# Fitting a minibinder to a subtilisin inhibitor domain

The target was a subtilisin inhibitor domain-containing protein from Actinokineospora. Its site was a surface of beta strands bordered by loops, which a 73-residue minibinder met with two helices and their connecting loop.

Target sequence: MAAEPGASFVLTTQWLNSGNTKAAILNCDPTDGSTHADPQAACDALKSVNADFDALPDTSRPCPYNYDPVVVTAKGDWYGDYVFFTREYSNQCVAIVSSNDVFGY

Starting binder: RERRRRRRRRRRRARRLRRQFEFFMEEFTPGDFNESVLPVLIYLFREAKESGNEEFAKKVLERILRFLKKLSQ

A model of the two together, with the target as the first chain:
């Protein structure tokens, strides 16, 4: 079994119209056991902003303008400190692009 | 020394898994079923079993079985 991660999150996305949800585990240092699509990249992005999700860089990929709103949530422990983030986006693509793919799972 | 370090590591893991489960359950109201979240429950179950936390593993397994039962209906 890998060492205990220095950071861990439960990440969720909820589609407001349907009630559909997705969730992922993101572990950092090490990433072992993560269910995220690219855990190392997500961890690197969060490290660059010290887990300030509002500061995550936009990837600048274009998204469709359709309105299919989602709410994302991150709840976790970042090197000993509790972190909570939630935000509504106009659609899933915007949520992924605006978070440097952290909400891409 | 090694025994004390192993016990501390196991305790830290148990706290993390419990918090992750609590965070997950806060986002999913009772009765909601969603196949896309099953990998998270499987992760928590596996980690609990590997750390020897049998009481917690049973709790997570009960939730997995509840989701699977709902899927079969």
């Amino acid at each position: 079994m890998a060492a205990e991660p220095g950071a861990s999150f439960v990440l969720t996305t909820q589609w407001l119209n349907s009630g559909n949800t997705k969730a992922a585990i993101l572990n950092c240092d090490p990433t072992d056991g993560s269910t995220h699509a690219d855990p190392q990249a997500a961890c690197d992005a969060l490290k660059s902003v010290n887990a300030d999700f509002d500061a995550l860089p936009d990837t600048s990929r274009p998204c469709p303008y359709n309105y299919d709103p989602v709410v994302v949530t991150a709840k976790g422990d970042w090197y000993g400190d509790y972190v909570f983030f939630t935000r509504e986006y106009s659609n899933q693509c915007v949520a992924i692009v605006s978070s440097n793919d952290v909400f891409g799972y | 020394r090694e025994r004390r370090r192993r016990r501390r590591r196991r305790r830290r893991r148990a706290r993390r898994l419990r918090r992750q489960f609590e965070f997950f359950m806060e986002e999913f109201t009772p009765g909601d079923f969603n196949e896309s979240v099953l990998p998270v429950l499987i992760y928590l179950f596996r980690e609990a079993k590997e750390s020897g936390n049998e009481e917690f593993a049973k709790k997570v397994l009960e939730r997995i079985l509840r989701f699977l039962k709902k899927l079969s209906q």

All structures, and every judgment of stronger, weaker or unchanged binding, were computed rather than measured. Each trial mutated the parent, meaning the best design so far, and was compared with it.

## The first helix and the connecting loop

Trial 1 combined R16T, Q20Y and F28L. Binder R16 had formed a salt bridge with target E4 and touched P5, binder Q20 had rested on target V10, and binder F28 had covered target T12, T21 and A23. The predicted outcome for target engagement was a large loss, and the parent stayed. The variant could not be placed reliably, leaving the cause unresolved.

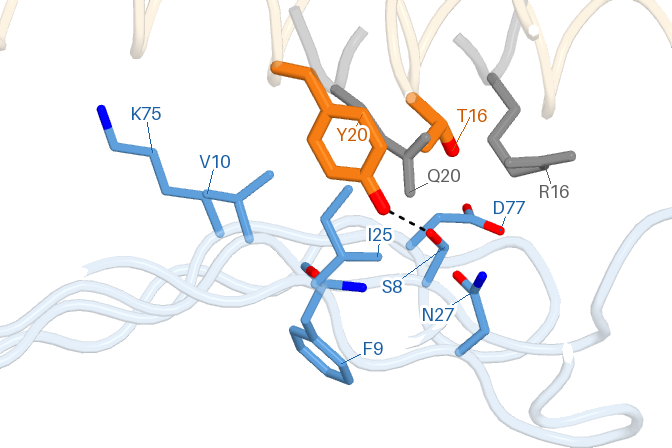
Q20Y and R16T near target S8, V10 and D77, with old side chains gray, new ones orange and target residues blue. Throughout, dashed lines are the polar contacts of just the one model drawn; the discussion ignores those that don't recur across predictions.

Trial 2 made D32K and F33A, at loop positions without stable target contacts. According to the structural model, binding was essentially unaffected, and neither was kept. The lysine grazed target S18 and G19 and the alanine grazed target N20, while binder R13 and F28 shed some contacts. The ring at position 33 apparently contributed little.

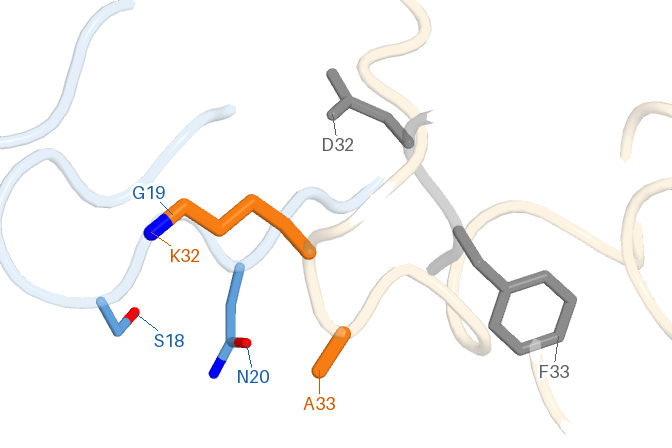
D32K and F33A beside target S18, G19 and N20, with the old binder laid onto the new pose.

Trial 3 joined E27M, D32K and N34D. Binder E27 had touched target T12 and T73 and paired with K75, binder N34 had hydrogen-bonded to target T21, and binder D32 had lacked a partner. The variant was predicted to stick about as well as the parent, which was retained. Binder K32 and D34 made backbone-to-backbone hydrogen bonds with target T21, and the lysine also bonded to target S18, but the methionine only brushed the surface. The new bonds may have offset the lost salt bridge.

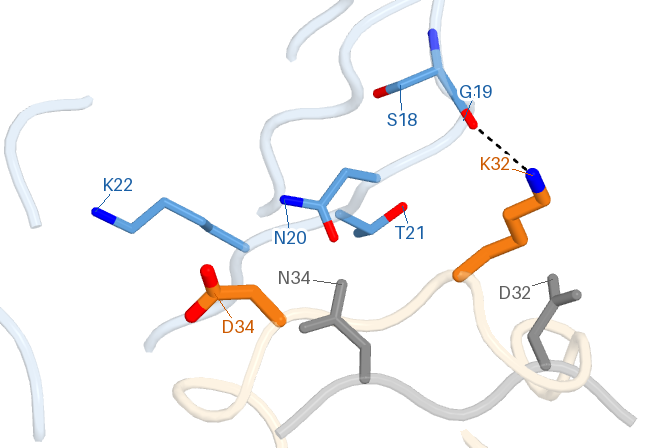
N34D and D32K alongside target S18 through K22.

## The helices across the strands

Trial 4 introduced R13H and V37Q. Binder R13 had lain against target M1 and E4, and binder V37 against target A23. The variant showed a predicted affinity gain and became the parent. The histidine kept only the contact with target E4, and the glutamine found no lasting partner, so the contacts did not explain the gain.

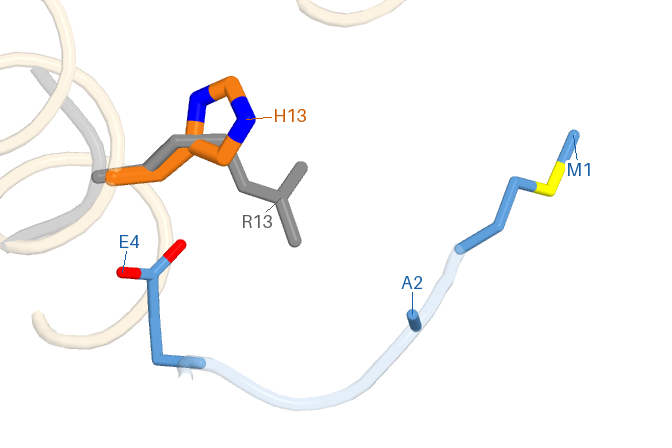
R13H beside target M1, A2 and E4.

Trial 5 tested R19W, F23K and V40M. Binder R19 had paired with target D77, binder F23 had sat among target V10, K75, G76 and Y82, and binder V40 had covered target A23, A24 and I25. The computed outcome for engagement was a large loss, and the set was dropped. No dependable complex emerged. One plausible cause was the exchange of a nonpolar ring for a positive charge beside target K75.

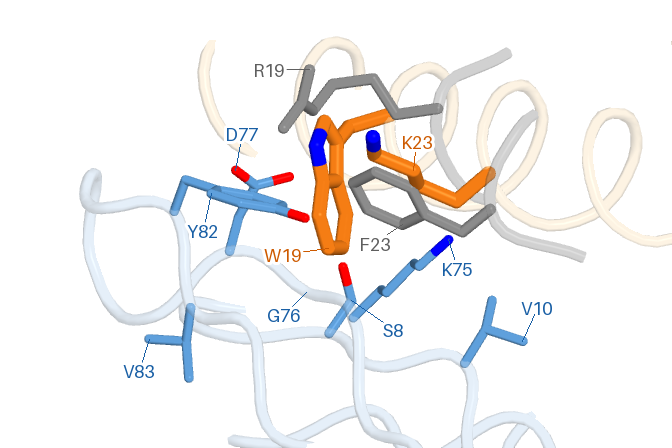
F23K and R19W near target V10, K75, D77 and Y82, with the variant laid onto the earlier pose.

Trial 6 applied R19Q and F23W to the same salt-bridging arginine and the phenylalanine over target V10. The model left binding about unchanged, so the parent stood. The glutamine lost hold of target D77, while the tryptophan touched the same residues as phenylalanine had. This suggested that the salt bridge was dispensable and that a larger aromatic ring could fit.

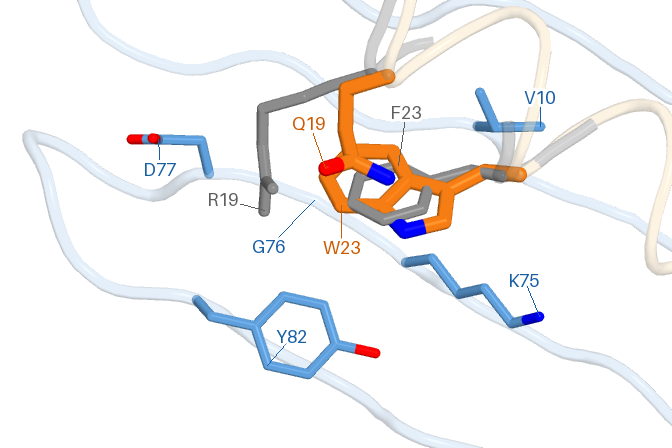
F23W and R19Q with target V10, K75, G76, D77 and Y82.

Trial 7 carried R12Y, F23I and S36A. Binder R12 had skimmed target E4, binder F23 had spanned the target's V10 and Y82 patch, and binder S36 had touched target K22 and bonded to the T21 backbone. This binder was expected to stick far worse than the parent and was discarded. The tyrosine still skimmed target E4, the isoleucine reached only target V10 and K75, and the alanine lost the hydrogen bond. A branched side chain may have been a poor substitute for a flat ring, though the missing hydroxyl could also have mattered.

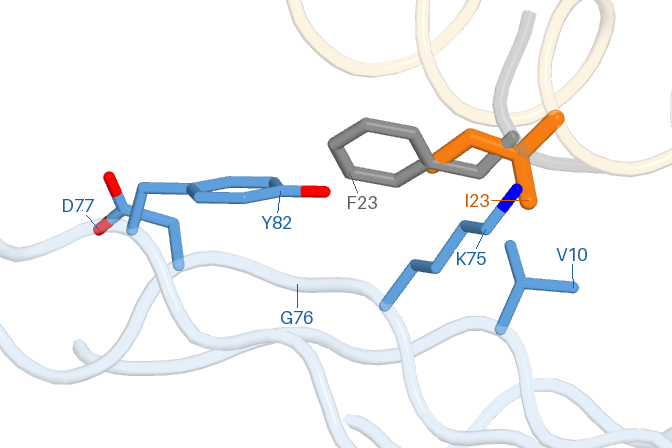
F23I with target V10, K75, G76 and Y82.

Trial 8 brought together H13L, R19Q and E26D. Binder H13 had touched target E4, while binder R19 and E26 had formed salt bridges with target D77 and K75, respectively. Predicted affinity fell, and the parent remained. The leucine scarcely reached target E4, both bridges vanished, and binder E27 also lost its bridge to target K75. Since R19Q had been tolerated in trial 6, the leucine or the shortened acid seemed the likelier cause.

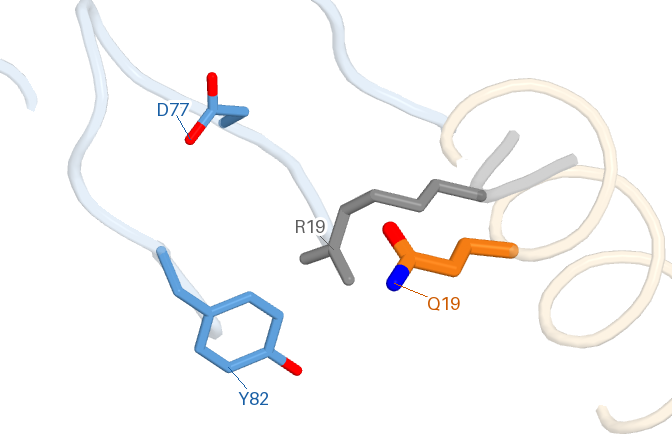
R19Q near target D77 and Y82.

## The loop and its flanking helices

Trial 9 repeated E27M, D32K and N34D on the parent carrying R13H and V37Q. Binder E27 had engaged target T12, T73 and K75, binder D32 had grazed target G19 and T21, and binder N34 had bonded to the target T21 backbone. The predicted outcome for engagement was an improvement, and all three were carried forward.

The methionine lay against target T12 and bonded through its backbone to T21, the lysine bonded to the target S18 backbone, and the aspartate touched target T21 and K22. Binder R16 and Q20 also gained hydrogen bonds to target S8, although the salt bridges to target K75 were lost. The contrast with trial 3 suggested that the value of these mutations depended on the surrounding sequence.

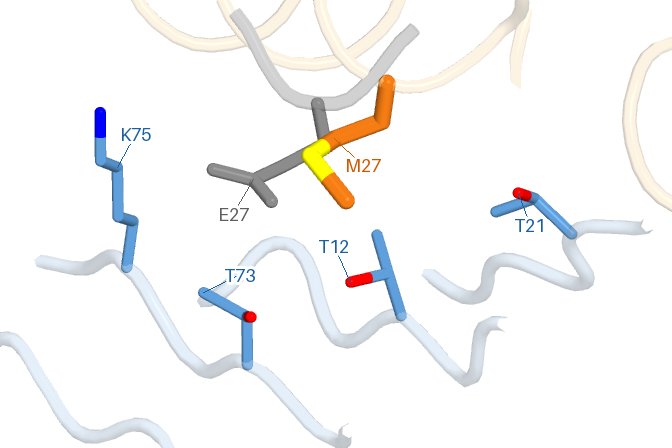
E27M among target T12, T21, T73 and K75.

Trial 10 made F23E, V40T and Y43W. Binder F23 had covered target V10, T12, T73 and K75, and binder V40 target A23 through I25. Binder Y43 had touched target I25 and G33 and hydrogen-bonded to N27. According to the model, binding decreased sharply, and the variant was rejected. Its placement was uncertain, but putting polar groups on two largely nonpolar patches probably carried a cost, as such groups must give up water to be buried.

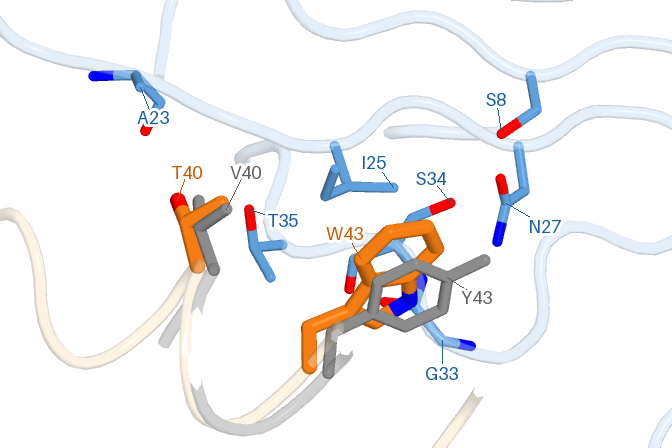
Y43W and V40T near target A23, I25, N27 and G33, with the variant laid onto the earlier pose.

Trial 11 combined Q20M, F23I and S36V. Binder Q20 had bonded to target S8 and shared V10 with the binder's F23, while binder S36 had bonded to the target A23 backbone. The variant was predicted to stick far worse than the parent and was set aside. No reliable arrangement was found. Neither methionine nor valine could replace the polar groups removed, and F23I had now appeared in two large losses, though never alone.

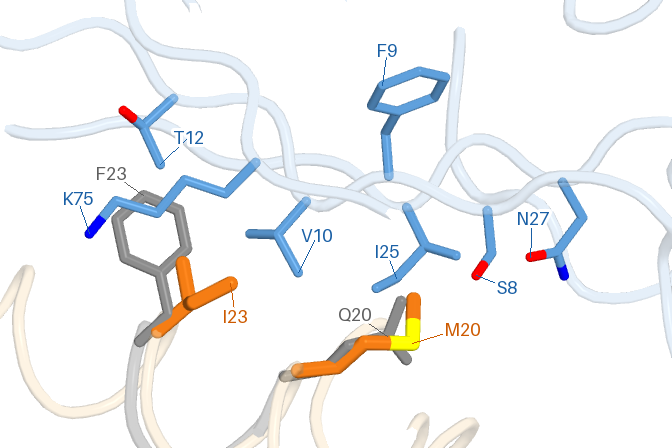
Q20M and F23I near target S8, V10, T12 and K75.

Trial 12 tested H13L, R19W and E50Q. The old residues had, respectively, touched target E4, paired with D77 and grazed M1. The result was a predicted affinity loss, leaving the parent in place. The tryptophan leaned on target K75 and G76, the glutamine still grazed target M1, and the leucine made only faint contact with target E4. As in trial 8, leucine may have suited that acidic neighbor less well than histidine.

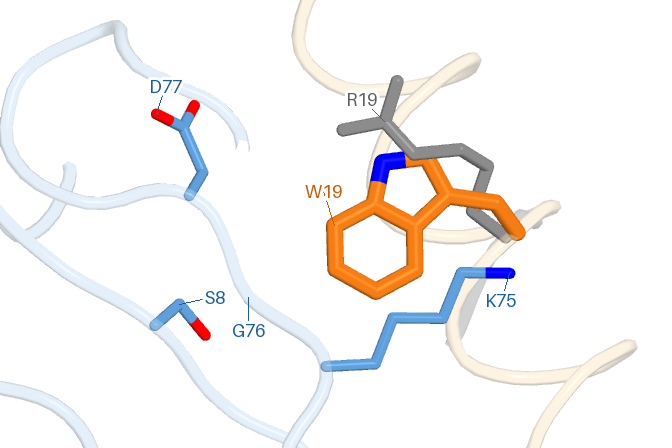
R19W with target S8, K75, G76 and D77.

Trial 13 introduced Q20L, Y43F and S51H. Binder Q20 and Y43 had hydrogen-bonded to target S8 and N27, respectively, and binder S51 had made no lasting contact. The computed outcome for engagement was a large loss, and nothing was kept. The complex could not be modelled with confidence. Leucine and phenylalanine preserved bulk but removed hydrogen-bonding groups, either of which might have been important.

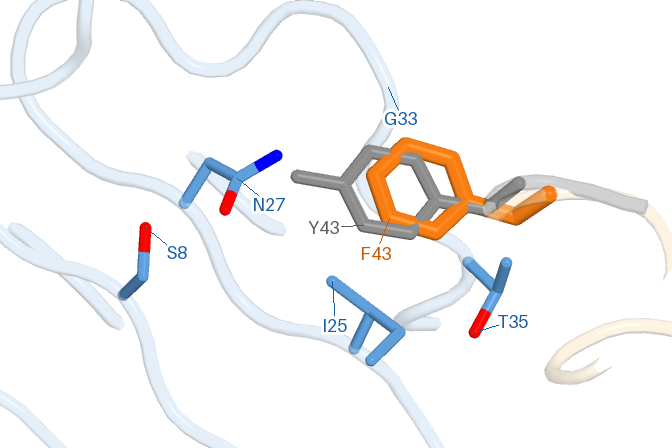
Y43F near target I25, N27, G33 and T35.

Trial 14 made F28T, P39D and E50A. Binder F28 had covered target T21 through A23, binder P39 had touched target T35, and binder E50 had skimmed target M1. According to the structural model, binding increased, and this variant became the parent.

The threonine only brushed target T21, the aspartate stayed against target T35, and the alanine had no partner. Elsewhere, binder D34 gained a salt bridge with target K22 and binder Q37 a bond to the target T21 backbone, while binder R19 released target D77. A smaller loop residue or the removal of proline may have let neighboring side chains settle more favorably.

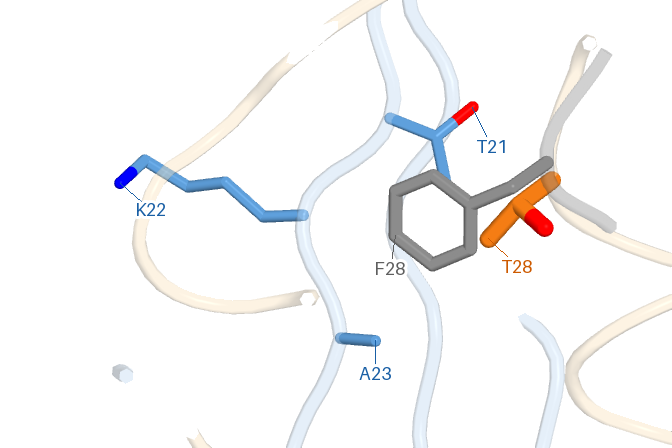
F28T beside target T21, K22 and A23.

## The helix faces over target S8 and A23

Trial 15 carried R19V, Q20N and S36R. Binder R19 had no stable partner by then, binder Q20 had engaged target S8 and V10, and binder S36 had bonded to the target A23 backbone. This binder was expected to stick far worse than the parent and was dropped. It had no trustworthy placement, but asparagine may have been too short, or arginine too bulky so near the strand.

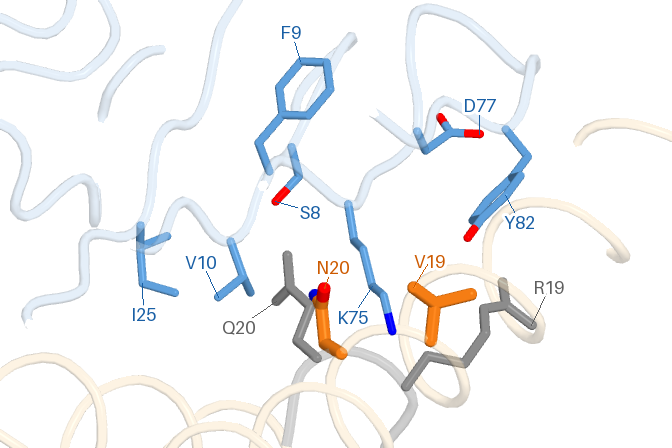
Q20N and R19V near target S8, V10, K75 and D77.

Trial 16 paired R16N with V40F. Binder R16 had engaged target E4, P5 and S8, and binder V40 had covered target A23 through I25. Predicted affinity fell steeply, and the parent was retained. The new contacts could not be established. Losing arginine's charge and reach, or crowding the valine's patch with a ring, could each have been responsible.

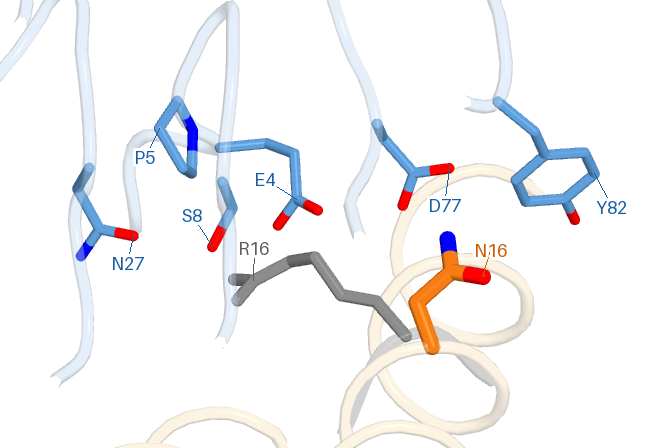
R16N near target E4, P5 and S8, with the variant laid onto the earlier pose.

## The whole interface

The best design came from trial 14 and carried R13H, E27M, F28T, D32K, N34D, V37Q, P39D and E50A. It was predicted to bind far better than the starting binder, with a confidently modelled interface.

Final binder: RERRRRRRRRRRHARRLRRQFEFFMEMTTPGKFDESQLDVLIYLFREAKASGNEEFAKKVLERILRFLKKLSQ

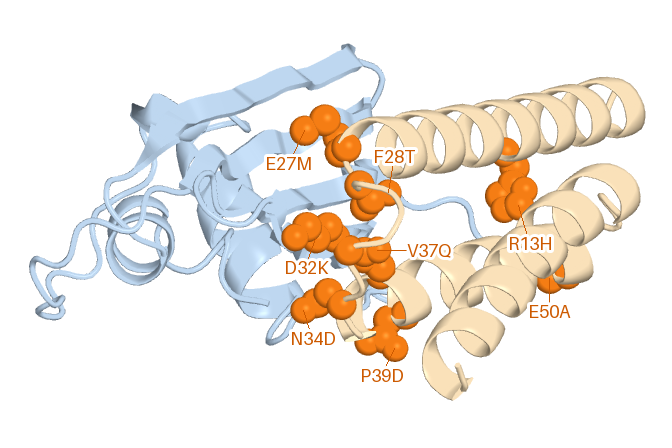
The final complex, with the target pale blue, the binder pale orange and side chains that differ from the start as orange spheres.

On the binder's first helix, the predictions favored an aromatic ring at 23 over target V10 and K75, glutamine at 20 reaching target S8, and arginine at 16 pairing with target E4. On the second, they favored serine at 36 against the target A23 backbone, a compact valine at 40 over target A23 through I25, and tyrosine at 43 bonding to target N27. Apart from the set containing F23W, every set that altered these positions brought a large predicted loss, although no mutation was tested alone.

Most of the room for change lay in and around the loop. There the favored design had methionine at 27 on target T12 and T73, a small residue at 28, lysine at 32 and glutamine at 37 bonding to the target backbone, and aspartate at 34 opposite target K22. The predictions argued against charged or branched residues at 23, leucine at 13, and removing or shortening the polar side chains that reached target E4, S8, A23 and N27.